The target is an Actinomadura protein containing a putative MazG NTP pyrophosphohydrolase catalytic core domain.

Target sequence: MFENAETVGPPTLSLNAVMTTEPAARPAEPCDGFWEDTARIRAGYLAEVPTQTLVLKVAEEVGEVAEAYIGMTGGNPRKGVHKNRSDVLDELADVILAAAVPMVDLAGGAAQAEAHLARRLGIVSARDVAAPPVTPHPPE

Starting minibinder sequence: GLSAKEKKEPAEALIKDIIANPPQNKKDAEELMKLVDDEIKFFERLLKEAKDEDDKEHYEIAIHKLKPIYMTLAGMKEDFENN

All structures and binding outcomes here are computed by a model, and none is measured.

How is I18V+D52Q+I61R+P68M expected to bind relative to the starting design? Likely far worse, so the start remains the current lead. In the starting binder, Ile18 on helix 1 rests against target Leu56, while Ile61 and Pro68 on helix 3 meet target Glu67 and Ala59. Binder Asp52 has no steady partner. The variant has no reliable pose, so crowding by the longer arginine and methionine is only a guess.

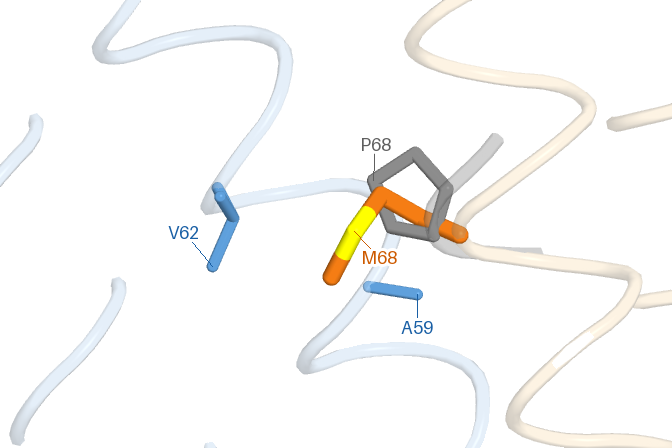
P68M beside target Ala59 and Val62, with the old side chain gray, the new one orange and target residues blue. The close-ups each come from a single predicted structure, whose polar contacts are dashed; some don't hold up in repeat predictions, and the text doesn't count them.

Is K16P+D52I+E57A+K67E an upgrade? No, it is a large predicted downgrade, and the model cannot place the binder with confidence. Binder Lys16 forms a salt bridge to target Glu60, and binder Glu57 lies against target Ile70 and hydrogen-bonds to Asn76. Neither proline nor alanine can reproduce those polar links, and proline also tends to disrupt helices. Binder positions 52 and 67 have no regular contact to lose.

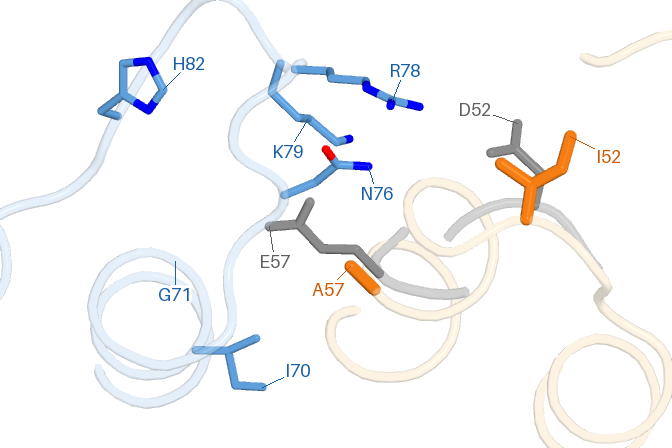
E57A and D52I near target Ile70, Asn76, Arg78 and Lys79.

What does K8E+D54F+E57R do to binding? Predicted binding becomes much weaker, with no dependable pose. Binder Asp54 and Glu57 both hydrogen-bond to Asn76 in a target loop, and this step trades those acids for an aromatic ring and a positive charge. It also makes binder Lys8 acidic where it grazes target Glu67, which could add repulsion.

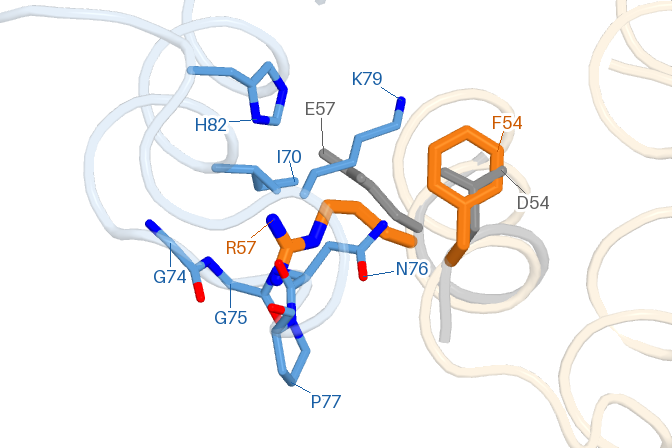
E57R and D54F laid onto the earlier pose, near target Ile70, Asn76 and Lys79.

Should we worry about P22F+K65H+I69L+M76S? Yes, binding is predicted to worsen sharply, and the docking becomes uncertain. Binder Lys65 lies over target Gly63 and forms salt bridges with Glu64 and Glu67, a job ill suited to the shorter, mostly neutral histidine. The other mutations reshape the packing of binder Pro22, Ile69 and Met76 around target Gln52 and Leu56, so there are several suspects.

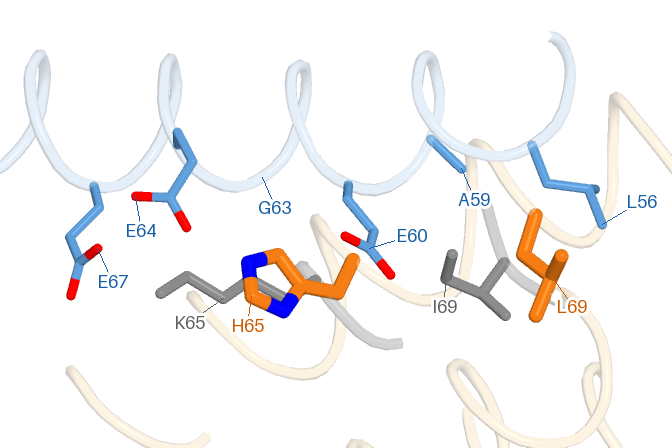
K65H and I69L facing target Leu56, Glu60, Glu64 and Glu67.

Up, down or flat after I19F+P22I+D54F? Far down, in the prediction. Binder Phe19 touches target Thr53, Leu56, Lys57 and Glu60 but loses the backbone hydrogen bond to Thr53. Binder Ile22 only skims target Gln52, and Phe54 swaps its hydrogen bond to target Asn76 for packing on Asn76 and Lys79. The binder's Lys16 salt bridge goes too, as do the contacts of Ile18 and Met76 with target Leu56. The added bulk may be prying the surfaces apart.

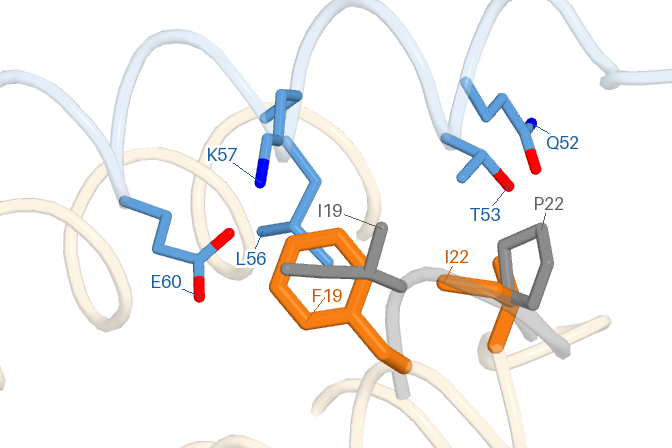
I19F and P22I near target Gln52, Thr53, Leu56, Lys57 and Glu60.

Would E57D+K65V+K67T bind any differently from the current lead? Yes, much more weakly, according to the model, which finds no convincing pose. At binder position 57, aspartate keeps the charge but shortens the reach toward target Asn76. Valine at 65 removes the charge that pairs with target Glu64 and Glu67. Either could matter, while binder Lys67 has no steady target contact.

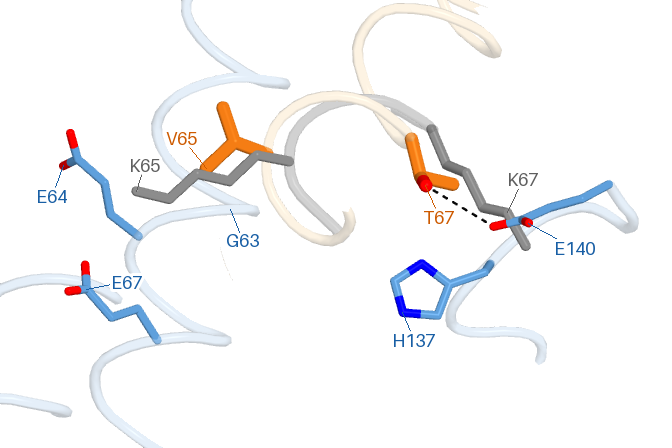
K65V and K67T with target Gly63, Glu64 and Glu67.

What is the expected outcome of K7L+I19T+K48A? Binding is likely impaired, and the start is still the current lead. Binder Thr19 keeps the backbone hydrogen bond to target Thr53 and the packing on Lys57, but lets go of Leu56 and Glu60. A small polar side chain probably covers this patch less well. Binder Glu12 also ends up near the like-charged target Glu67. Positions 7 and 48 stay clear of the interface.

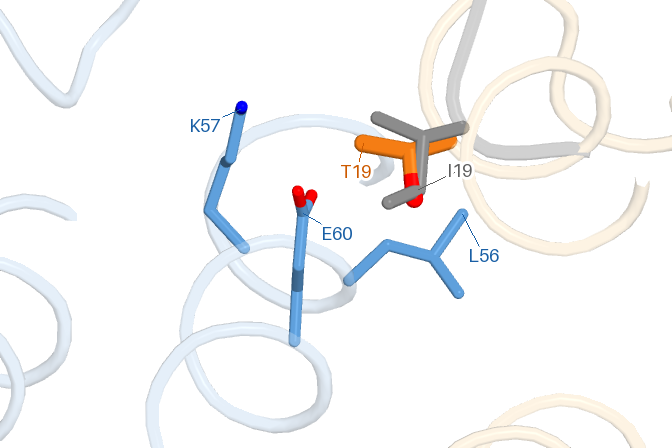
I19T near target Leu56, Lys57 and Glu60, with the old binder laid onto the new pose.

Does P23Q+D54N+I69L+F80N count as an upgrade? No, the model sees a steep downgrade and no trustworthy pose. Binder Pro23 and Phe80 only brush target Gln52, whereas Asp54 bonds to target Asn76 and Ile69 sits on Leu56. Asparagine can still hydrogen-bond and leucine is still hydrophobic, so the old contacts offer no clear explanation.

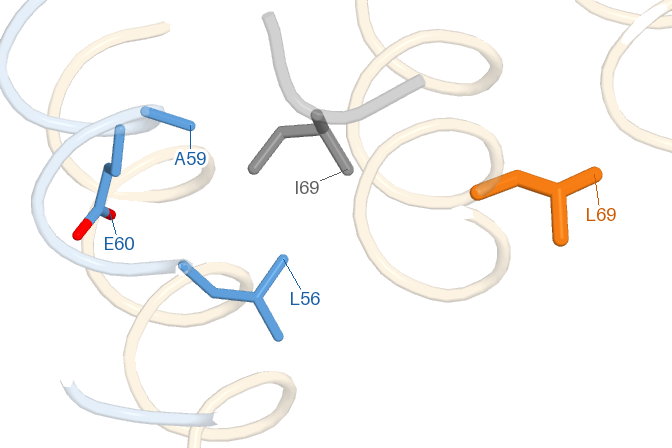
I69L laid onto the earlier pose, beside target Leu56, Ala59 and Glu60.

What consequence does I19V+I61V+F80Y have for binding? Predicted binding becomes stronger, and all three mutations enter the current lead. Binder Val19 keeps the backbone bond to target Thr53 and the packing on Leu56, Lys57 and Glu60. Binder Val61 meets target Ile70 as well as Glu67, and Tyr80, with its added hydroxyl, hydrogen-bonds to target Gln52. Binder Ile15 also settles against target Glu60. The smaller valines may let the helices sit more snugly, though no mutation is tested alone.

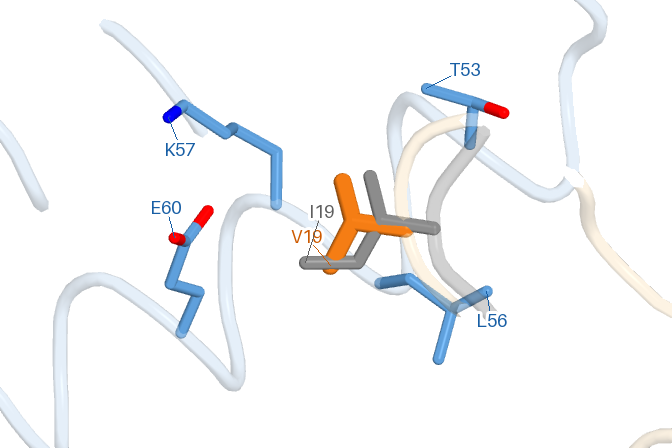
I19V among target Thr53, Leu56, Lys57 and Glu60.

Is E12H+P68I+T72F+M76T cause for concern? Yes, predicted binding falls a long way, and the pose is unresolved. Replacing binder Glu12 could ease repulsion from target Glu67, but any such benefit is hidden. The other mutations rebuild the face of helix 3, where binder Pro68 meets target Ala59, Thr72 meets Leu56, and Met76 meets Gln52 and Leu56. Branched or ring-shaped replacements may fit that surface poorly.

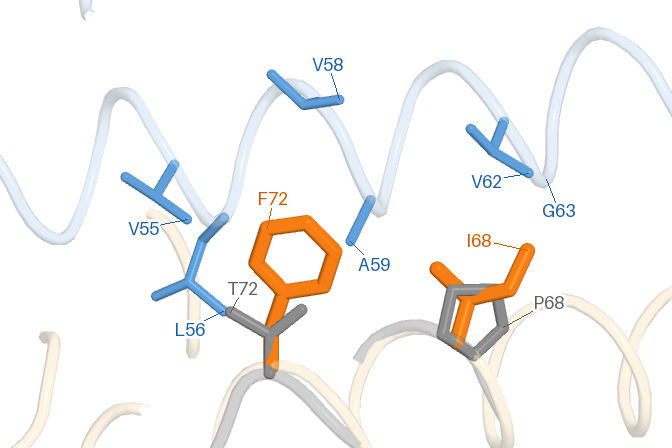
T72F and P68I laid onto the earlier pose, near target Val55, Leu56, Ala59 and Val62.

Does binding go up, down or stay flat with E57Q+K65E+I69V? Well down, the model predicts, without settling on a pose. Reversing the charge at binder position 65 would point an acid at target Glu64 and Glu67, making repulsion a natural suspect. Binder Glu57, lying on target Ile70, also loses its charge, and Ile69, now against target Ala59, is shortened.

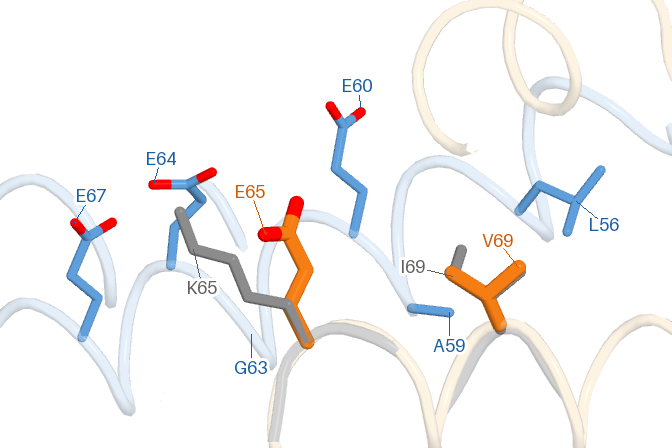
K65E and I69V laid onto the earlier pose, facing target Ala59, Glu64 and Glu67.

Would I15R+P22L+T72I change how the binder holds the target? Yes, it is expected to hold far more weakly, and its placement is unclear. In the current lead, binder Ile15 leans on target Glu60, Pro22 on Pro50 and Gln52, and Thr72 on Leu56. Arginine beside a glutamate and isoleucine beside a leucine both look sensible, so simple pairing does not explain this. Losing the proline might loosen the binder's loop.

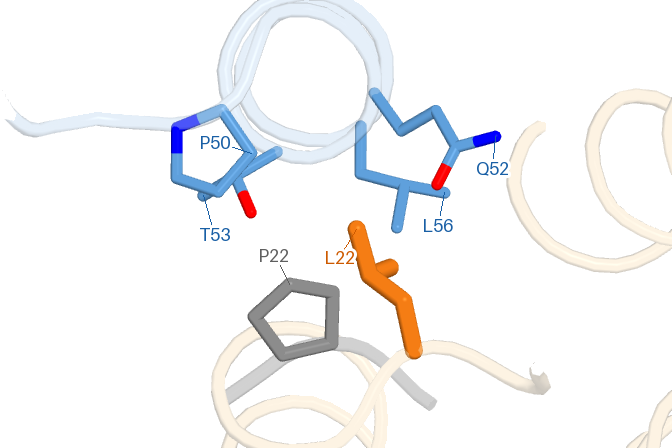
P22L near target Pro50, Gln52, Thr53 and Leu56.

How should E57G+V61I+K65R compare with the current lead? It likely binds much worse. Binder Arg65 keeps the salt bridges to target Glu64 and Glu67, though it no longer packs on Glu67, and Ile61 has the same partners as valine. Binder Gly57 gives up target Ile70 and just grazes Gly75, while binder His64 leaves target Ala66. Lost packing and glycine's poor fit in helices may both contribute. Keeping the salt bridges is not enough here.

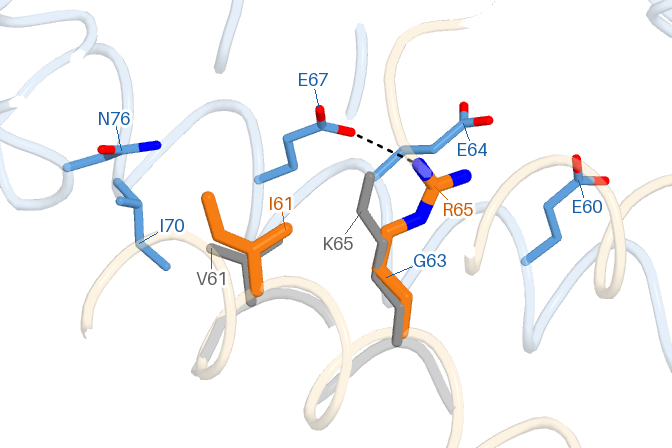
K65R and V61I near target Glu64, Glu67 and Ile70, with the old binder laid onto the new pose.

Is E53L+D54Q+H58G+K65N a step up? No, it is a major step down in the prediction, with no firm pose. Binder Glu53 only skirts target Gly75 and Asn76, but Asp54 and His58 hydrogen-bond to Asn76 and Lys79 in that loop. Glycine has no side chain to stand in for the histidine, and asparagine at binder position 65 cannot form salt bridges. Two parts of the interface may be suffering together.

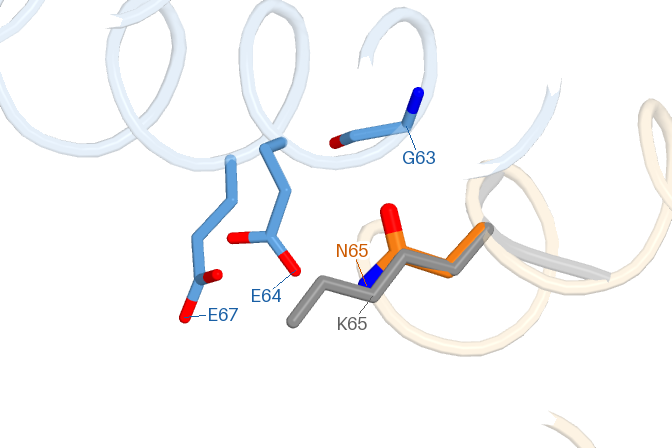
K65N laid onto the earlier pose, opposite target Gly63, Glu64 and Glu67.

What effect does P10K+E53Y+H64A have on binding? It strengthens in the model, and this variant becomes the current lead. Binder Tyr53 packs on target Asn76 and Pro77, and aromatic rings often sit well against proline. Binder Ala64 only lightly touches target Gly63, Ala66 and Ile70, so the histidine's packing on Ala66 appears dispensable. Binder Lys10 makes no steady contact, though removing a proline could stabilize helix 1. The credit belongs to the set.

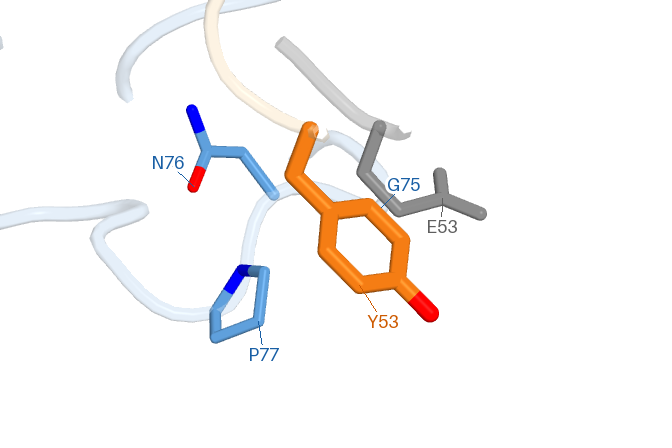
E53Y beside target Gly75, Asn76 and Pro77.

Should P22S+Y53N+V61K+K65Y worry us? Yes, binding is expected to deteriorate badly, and no pose is credible. The step removes binder Pro22 from target Gln52, the new Tyr53 ring from Asn76 and Pro77, and Val61 from Glu67 and Ile70. A lysine at binder position 61 might in principle reach target Glu67, but it does not rescue a design that has also lost Lys65.

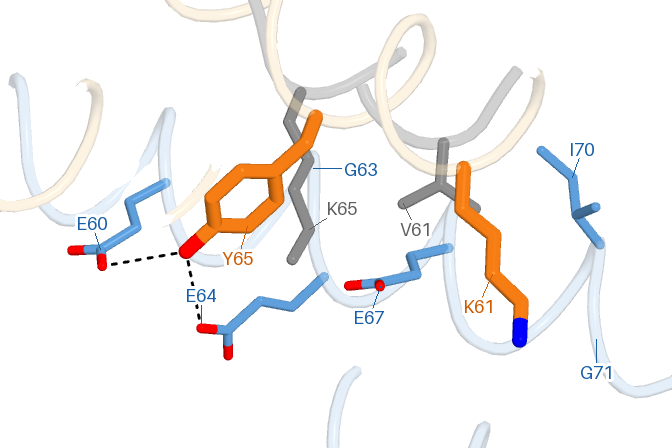
K65Y and V61K near target Glu64, Glu67 and Ile70.

Up, down or flat for I15M+K16L+T72S+M76V? Predicted binding is sharply down. Binder Met15 and Leu16 both touch target Glu60, but the salt bridge is gone. The smaller Ser72 hardly reaches target Val55, Leu56 and Ala59, and Val76 keeps Gln52 but loses Leu56, probably leaving that hydrophobic patch underfilled. Binder Val19, Tyr53 and Val61 also shed packing. New contacts from binder Asp54 to target Arg78 and from Glu57 to His82 do not compensate.

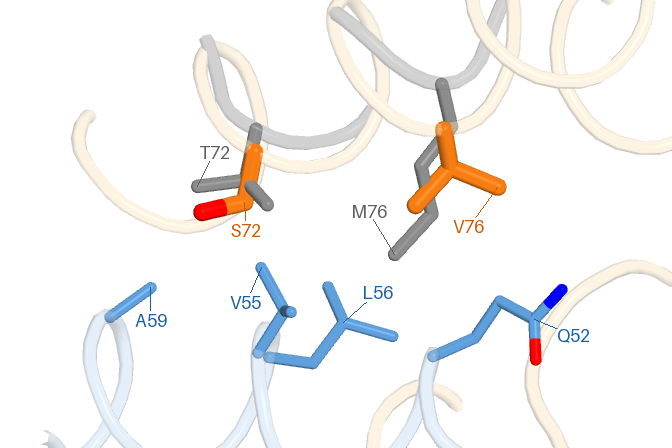
T72S and M76V facing target Gln52, Val55, Leu56 and Ala59.

Would K8R+V19I+V61I bind differently from the current lead? Yes, more weakly in the model, so it is set aside. Binder Arg8 keeps the lysine's salt bridge to target Glu67, and Ile19 has the same partners as valine. However, binder Ile61 loses target Ile70, and Ile15 loses Glu60. Those contacts first appeared with the two valines, which supports a preference for the smaller side chains, although K8R clouds the comparison.

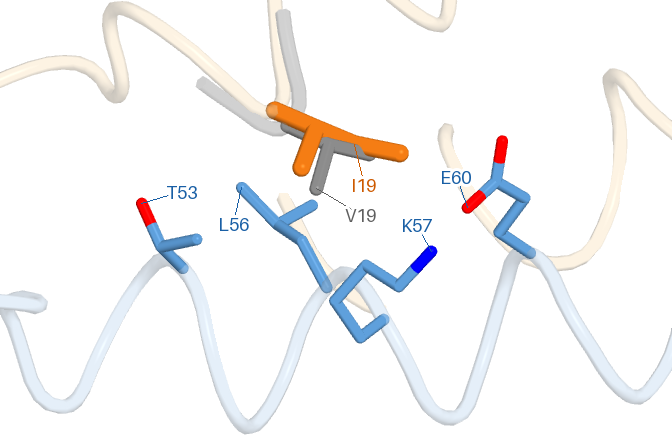
V19I among target Thr53, Leu56, Lys57 and Glu60.

What should we expect from D17H+L32F+T72M+E78V? Binding likely improves, and these mutations are carried forward. Binder Thr72 packs only on target Leu56, whereas Met72 spreads across Val55, Leu56 and Ala59. Binder Glu57 gains a hydrogen bond to target His82 and Ile69 gains packing on Glu60, while Ile18 leaves Leu56. Methionine's flexible, nonpolar chain is a plausible source of the gain, but binder positions 17, 32 and 78, all without steady target contact, could act through the fold.

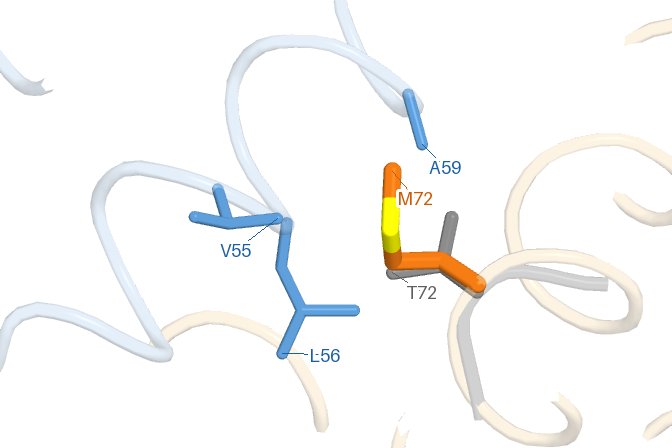
T72M against target Val55, Leu56 and Ala59.

That variant is the best design overall, with a confidently modelled interface and far better predicted binding than the start. It carries P10K+D17H+I19V+L32F+E53Y+I61V+H64A+T72M+E78V+F80Y.

Final sequence: GLSAKEKKEKAEALIKHIVANPPQNKKDAEEFMKLVDDEIKFFERLLKEAKDYDDKEHYEVAIAKLKPIYMMLAGMKVDYENN

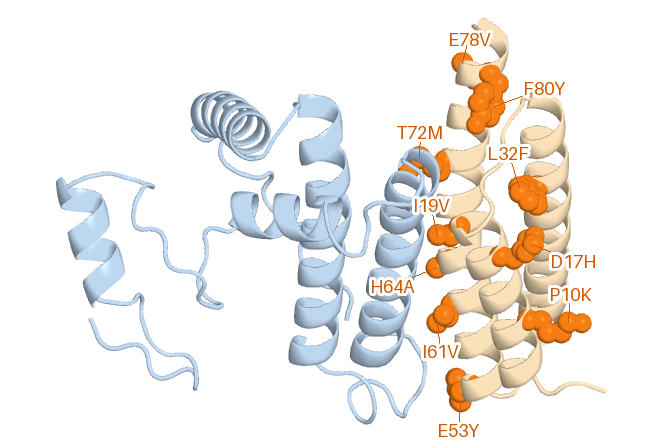
The final complex, with the target pale blue, the binder pale orange and side chains that differ from the start as orange spheres.

So what does this target want? Since every step combines mutations, the preferences are inferences. Over target Val55, Leu56 and Ala59, the predictions favor flexible nonpolar cover, with methionine at binder positions 72 and 76, backed by Pro68 and Ile69. They favor compact valines at binder position 19, whose backbone bonds to target Thr53, and at 61, beside target Ile70. Binder Pro22 stays against target Gln52.

The target's glutamates favor lysines, with binder Lys16 at Glu60, Lys8 at Glu67, and Lys65 between Glu64 and Glu67. Binder Ile15 adds packing on Glu60. The target loop favors a ring at binder position 53, against Asn76 and Pro77, and acids at 54 and 57, which bond to Asn76 and reach Arg78 and His82 respectively.

The predictions argue against replacing binder Lys65, even with arginine, and against changing Asp54, Glu57 or Pro22, since every variant that does so is modelled as far worse. They also discourage a bulky or polar residue at 19, a short one at 76, and a small, branched or aromatic replacement at 72.